The target was a Tumebacillus histidine kinase, possibly a single domain of it: MNSRFEFQFDERLGIQIPVQHHDWDEYTREEQEDVIHRWEAIRSRIPDRIKALEEIIEDRQLKISVEEDWDVVIALYEDVFTIASVINDLNNWMRLEPSTTYVEGHGLAEEHTSREKD

The starting binder was a 121-residue nanobody (VHH): QVQLVESGGGLVQAGGSLRLSCAASGFTFSNAAMAWYRQAPGKEREWVAAIIISNGLTRYADSVKGRFTISRDNAKNTVYLQMNSLKPEDTAVYYCNVRDLDYGGRFTSYWGQGTQVTVSA

Co-folded model of the target and the binder:
Amino acid sequence: MNSRFEFQFDERLGIQIPVQHHDWDEYTREEQEDVIHRWEAIRSRIPDRIKALEEIIEDRQLKISVEEDWDVVIALYEDVFTIASVINDLNNWMRLEPSTTYVEGHGLAEEHTSREKD
Amino acid sequence: QVQLVESGGGLVQAGGSLRLSCAASGFTFSNAAMAWYRQAPGKEREWVAAIIISNGLTRYADSVKGRFTISRDNAKNTVYLQMNSLKPEDTAVYYCNVRDLDYGGRFTSYWGQGTQVTVSA
């Protein structure tokens, strides 16, 4: 028997991610409602998180335009690509419905853990 | 597997020109960053010129600006280094380097075998 439904902070994404330990129907109605409300609150902040990440990308691109050291240019491009990957994942998490989509681990693990493409 | 095939090296008199080629395969060329490095005897390998394949951004070491030009031919998956006004201090083994973007947004680096450029006085 495992713990209740919980949320764990994902440092890469900068948000809490749902962790479901039991089938959804094994949670009480009160637990289900609490999860839905908490996920809605987290999800509502994702657009601002994406906007902040987009501003970082813009900063890196300006630095690339004036940087002459090739190793520094490469590191700046790696930042841009890494952040773009985070934004893509955040967009996917933002679209997910709490009551029909949670699985053990990273919530909708099959969908987001298999994303090499869309 | 990644393959880099360098060509175009040789012996040339000072003031002359050479064109190096690096034909690449085994990765997605359009996402790569490619560069030329060189190493003279008894010295550390130094960066010479580079290009981002997707947008054509180029960068050059100060020692070669105005004399060397890096370019790409996407149809042939090939990068060129046009070397003009060559000096004896340009004598070195020239290496092609490719940085291939992985799925995590990080570049993995691959090297060619090198081609000798010798500039006589």

The site was largely helical, with hydrophobic target residues W70, I74, Y77 and F81 lying among the acidic E68, D71 and E78. Binder A33, W47, A50, I52 and R59 gathered around target W70, while CDR2 covered target Y77 and CDR3 reached target I74, E78 and F81. Binder K65 and R99 formed salt bridges with target E68 and D71, respectively. Numbering is sequential along each chain, with no antibody scheme applied.

All structures and changes in binding were computational predictions, with nothing measured at the bench. Each candidate was built on the working design, the best so far, and replaced it only if it ranked higher.

## Candidate 1: CDR2 and CDR3 together

S54A/L57F/G105L ranked lower than the starting design. In CDR2, binder L57 had rested against target Y77 and binder S54 had lacked a lasting contact, while G105 in CDR3 had grazed target E78 and T82. The candidate could not be placed reliably on the target. Added bulk at 57 or 105 may have interfered, but neither swap was tested alone.

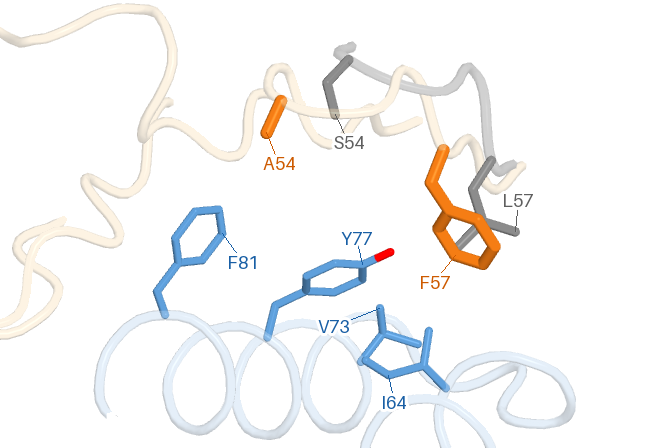
Binder L57F and S54A near target I64, V73, Y77 and F81, with old side chains gray, new ones orange and target residues blue. The close-ups each come from a single predicted structure, whose polar contacts are dashed; a bond that most other predictions lack is treated as absent in the text.

## Candidate 2: leucine at 50

A50L, in CDR2, ranked far lower. The alanine's methyl group had lain against target W70, and with leucine no dependable binding mode emerged. Both side chains are hydrophobic, so the likely problem was too little room beside the indole ring.

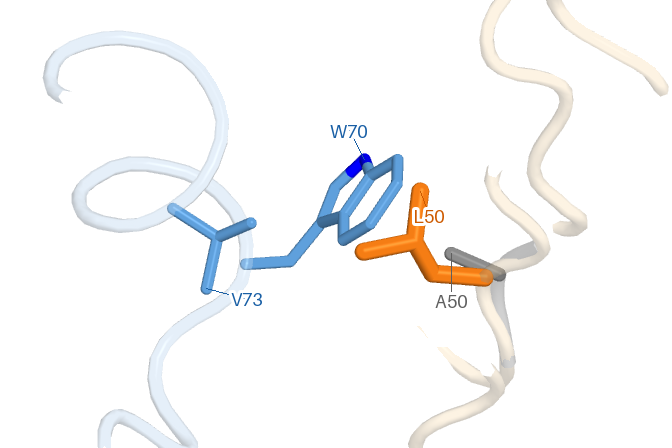
Binder A50L, overlaid on the earlier pose, beside target W70 and V73.

## Candidate 3: larger residues at 54 and 104

S54I/G104Y ranked higher and became the working design. In CDR3, G104 had only brushed target T82, whereas tyrosine packed against target R12, as aromatic rings often do with arginine. Neighboring binder Y103 gained hydrogen bonds to target S85 and N88, and binder R59 gained packing with target E68. Binder I54, like the serine before it, made no persistent contact. This pointed toward the tyrosine, although the two swaps were never separated.

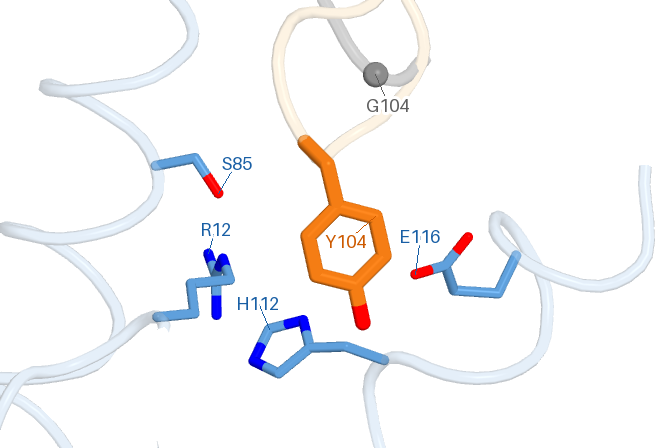
Binder G104Y with target R12, S85, H112 and E116.

## Candidate 4: the middle of CDR3

With Y103G/Y104G/G105P, the nanobody ranked lower. Binder Y103 had hydrogen-bonded to target S85, N88 and D89, binder Y104 had met target R12, and the backbone of binder G105 had bonded to target T82. None of the replacements held a contact, and the pose moved. Losing two rings and changing the loop's backbone preferences could both have contributed.

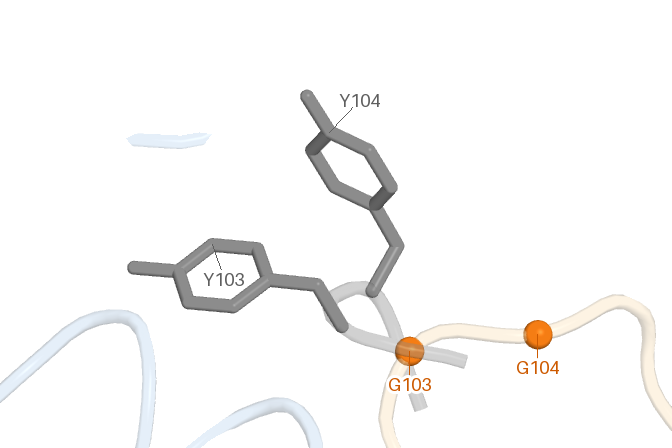
Binder Y103G/Y104G, with the old binder overlaid on the new pose and no target residue near enough to draw.

## Candidate 5: tryptophan at 102

D102W left the ranking about where it was. The CDR3 aspartate had no regular partner, while tryptophan lay against target A84 and S85. The pose shifted, however, and binder Y103 lost its hydrogen bonds to target S85, N88 and D89. The new contacts may simply have offset those lost.

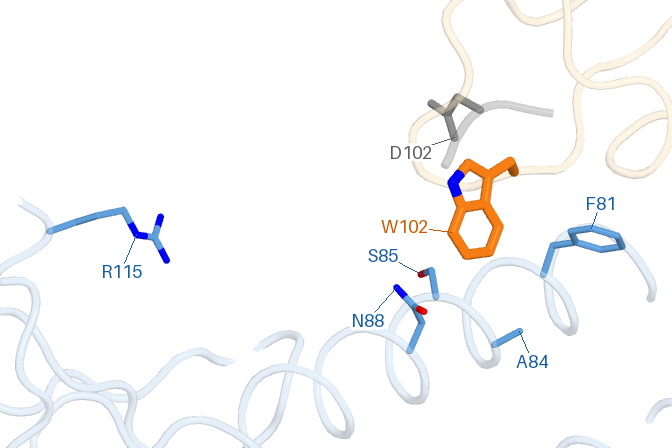
Binder D102W among target F81, A84, S85, N88 and R115.

## Candidate 6: glutamine at 50

A50Q ranked far lower than the working design. The alanine against target W70 gave way to a longer, polar side chain, and no credible complex was predicted. Since leucine had fared similarly, size seemed to matter more here than polarity.

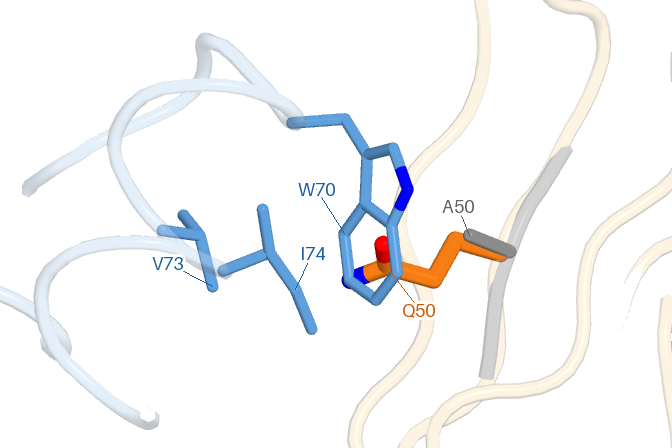
Binder A50Q, placed on the earlier pose, near target W70, V73 and I74.

## Candidate 7: asparagine at 59

The single CDR2 swap R59N ranked far lower. Arginine had hydrogen-bonded to the backbone of target I64 and E67 while lying against target E68 and W70. The asparagine variant had no trustworthy placement. Its short, neutral side chain probably could not reproduce arginine's reach and multiple hydrogen-bond donors.

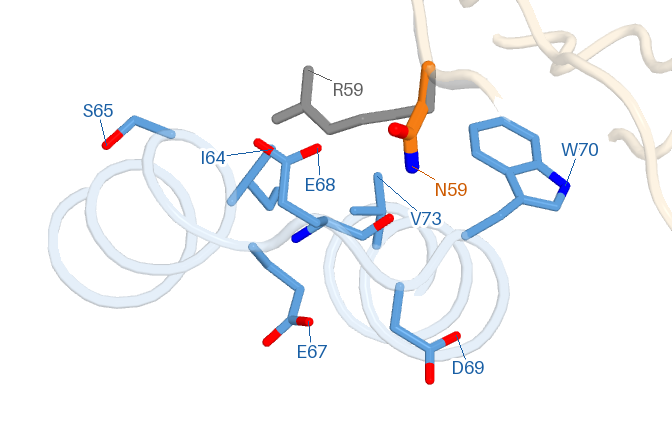
Binder R59N on the earlier pose, with target residues including I64, E67, E68 and W70.

## Candidate 8: a swap in each CDR

A33T/R59P/D102P ranked far lower. Binder A33 had touched target W70, binder R59 had held the target backbone, and binder D102 had been unengaged. The new pose was too uncertain to interpret. Given R59N, losing the arginine could have been enough, though threonine's bulk and the second proline may have added to the cost.

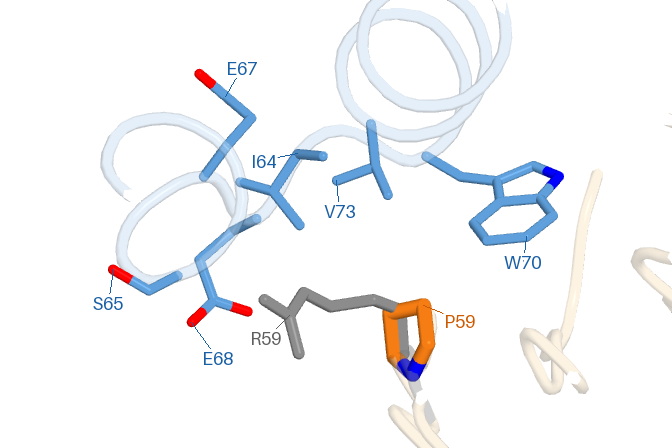
Binder R59P, superimposed on the earlier pose, near target I64, E67, E68 and W70.

## Candidate 9: the end of CDR3

The pair R106K/F107D ranked lower. Binder F107 had packed against target I74 and E78 and bonded to the latter through its backbone, whereas binder R106 had scarcely reached target E78. Neither replacement kept a contact, the nanobody moved, and binder K65 lost its salt bridge to target E68. Trading a ring for a carboxylate beside an acidic residue was the likelier cause.

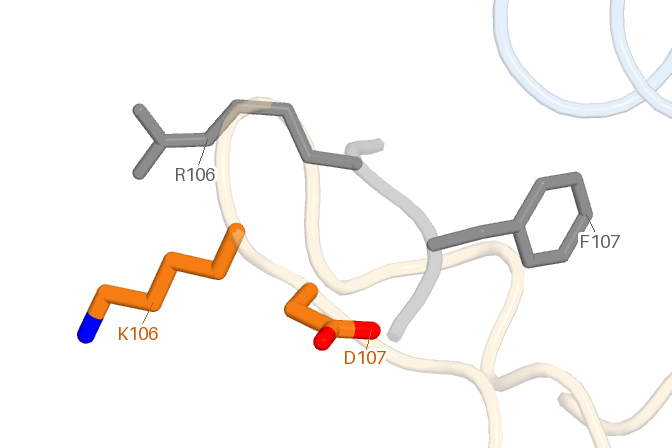
Binder R106K/F107D, with the old binder set on the new pose and no target residue within drawing range.

## Candidate 10: leucine at 52

I52L ranked roughly level with the working design. Leucine occupied the same CDR2 position against target W70 and Y77, although two backbone hydrogen bonds from CDR3 disappeared. The position apparently accepted either branching pattern in a hydrophobic side chain of this size.

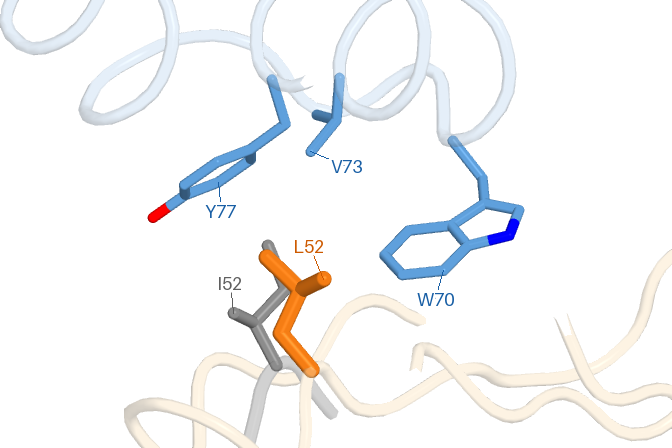
Binder I52L beside target W70, V73 and Y77.

## Candidate 11: positions 55, 57 and 103

N55G/L57F/Y103L came out far lower. Binder N55 had skimmed target Y77, and binder L57 had lightly touched target I64 and V73. Binder Y103 had been more involved, bonding to target S85, N88 and D89. No reliable pose remained. Removing the tyrosine hydroxyl was one plausible cause, but L57F had also appeared in an earlier lower-ranking candidate.

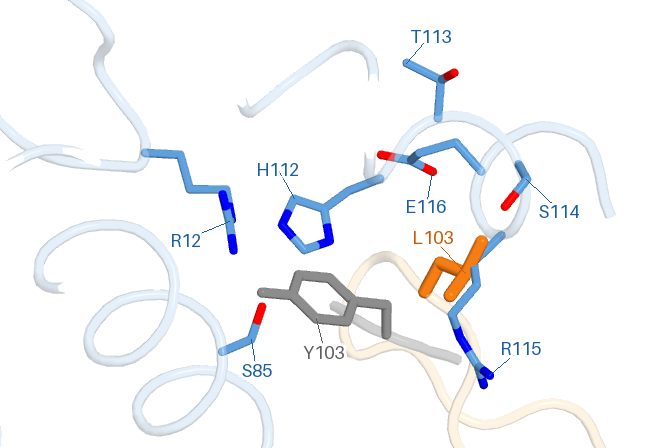
Binder Y103L on the earlier pose, with target R12, S85 and H112 through E116.

## Candidate 12: glutamate at 55

N55E made no clear difference to the ranking. The longer CDR2 side chain turned a marginal contact with target Y77 into packing, while binder Y103 and G105 lost backbone hydrogen bonds to target S85 and T82. An acid seemed tolerable here, without a net benefit.

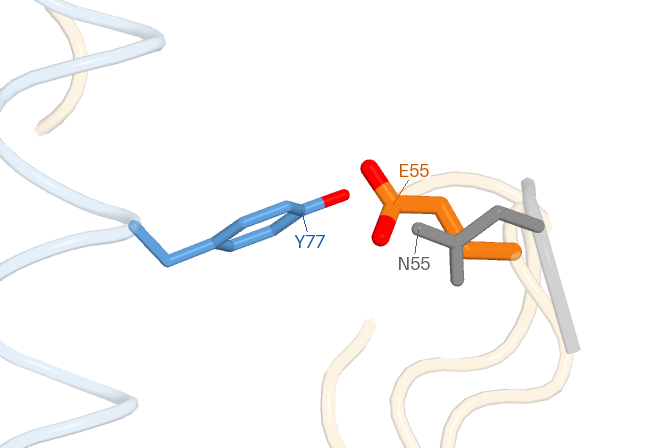
Binder N55E next to target Y77.

## Candidate 13: both sides of CDR3

L101Y/D102E/R106Y ranked lower. Binder Y101 retained leucine's contact with target F81, but binder E102 and Y106 found no stable partners. Elsewhere, binder Y103 lost contacts with target S85 and D89, and binder F107 exchanged target I74 for F81. New interactions also appeared, so the contacts did not clearly explain the decline.

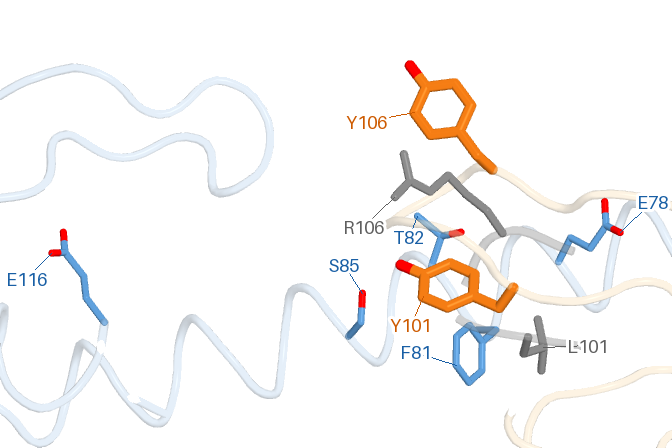
Binder L101Y/R106Y with target E78, F81, T82, S85 and E116.

## Candidate 14: aspartate at 101

With L101D, the ranking was essentially unchanged. Aspartate still lay against target F81, despite being a less natural partner for a phenyl ring. Binder R99 gained a salt bridge to target E78 as binder F107 lost its hydrogen bond there, suggesting that CDR3 could compensate by rearranging its contacts.

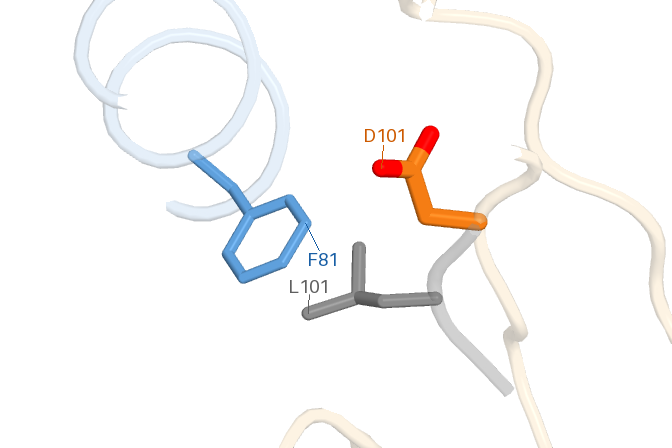
Binder L101D beside target F81.

## Candidate 15: two CDR3 aromatics

Y104H/F107L ranked far lower. Binder Y104 had leaned on target R12, and binder F107 on target I74 and E78. Neither smaller replacement stayed in contact, and in the altered pose binder Y103 lost its hydrogen bonds too. One or both original rings probably helped seat the loop.

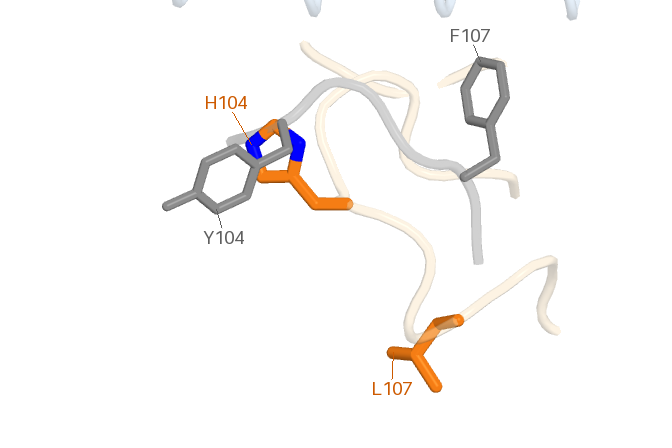
Binder Y104H/F107L, with the old binder superimposed on the new pose and no target residue close enough to show.

## Candidate 16: glutamate at 105

G105E ranked higher and joined S54I/G104Y in the working design. Glycine's backbone hydrogen bond to target T82 gave way to a salt bridge with target R115. As the pose shifted, binder Y103 traded its earlier hydrogen bonds for target R12, and binder R99 paired with target E78. The gain could have come from the new charge pairs or the repositioned CDR3.

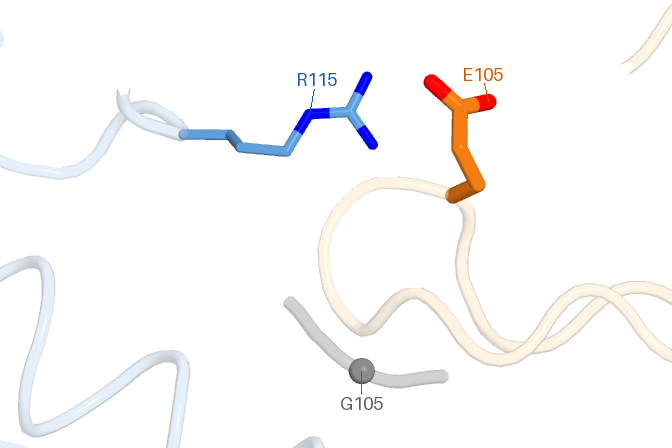
Binder G105E and target R115, with the old binder overlaid on the new pose.

## Candidate 17: positions 33, 55 and 105

A33G/N55D/E105K ranked higher, and all three swaps were kept. In CDR1, glycine only grazed target W70 and I74, while binder A35 now packed against that tryptophan. Binder D55 preserved the hydrogen bond to target Y77 and added packing. The charge reversal at binder 105 exchanged target R115 for target E78, and binder R99 returned to target D71. Either charge at 105 could thus find a partner, but no single swap could be credited.

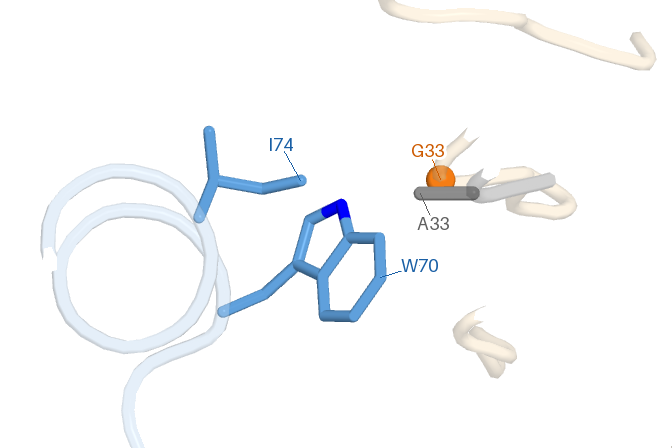
Binder A33G near target W70 and I74.

## The final design and the target's preferences

Candidate 17 was the best overall. It carried A33G/S54I/N55D/G104Y/G105K and ranked far higher than the start, with moderate confidence in its predicted interface.

Its sequence was: QVQLVESGGGLVQAGGSLRLSCAASGFTFSNAGMAWYRQAPGKEREWVAAIIIIDGLTRYADSVKGRFTISRDNAKNTVYLQMNSLKPEDTAVYYCNVRDLDYYKRFTSYWGQGTQVTVSA

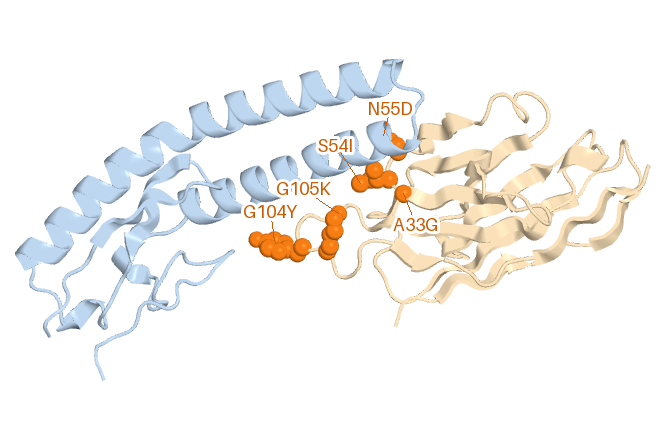
The final complex, with the target pale blue, the binder pale orange and side chains that differ from the start as orange spheres.

The predictions favored a close hydrophobic fit around target W70, formed by binder A35, W47, A50 and I52. The clearest preferences were a small residue at binder 50 and arginine at 59 to reach the target backbone, while 52 accepted isoleucine or leucine. Binder D55 met target Y77, and binder N31, I54 and L101 covered target F81, although 101 also tolerated aspartate.

Around that patch, the favored design matched target E68, D71 and E78 with basic binder residues K65, R99 and K105. It also kept aromatics at binder 103, 104 and 107, with Y103 against target R12 and T82. Support for these rings was less direct, since they were removed only in combined swaps and only Y103 remained a clear contact at the end.

The predictions argued most strongly against enlarging binder A50 or replacing R59, and more tentatively against stripping the CDR3 aromatics or introducing L57F.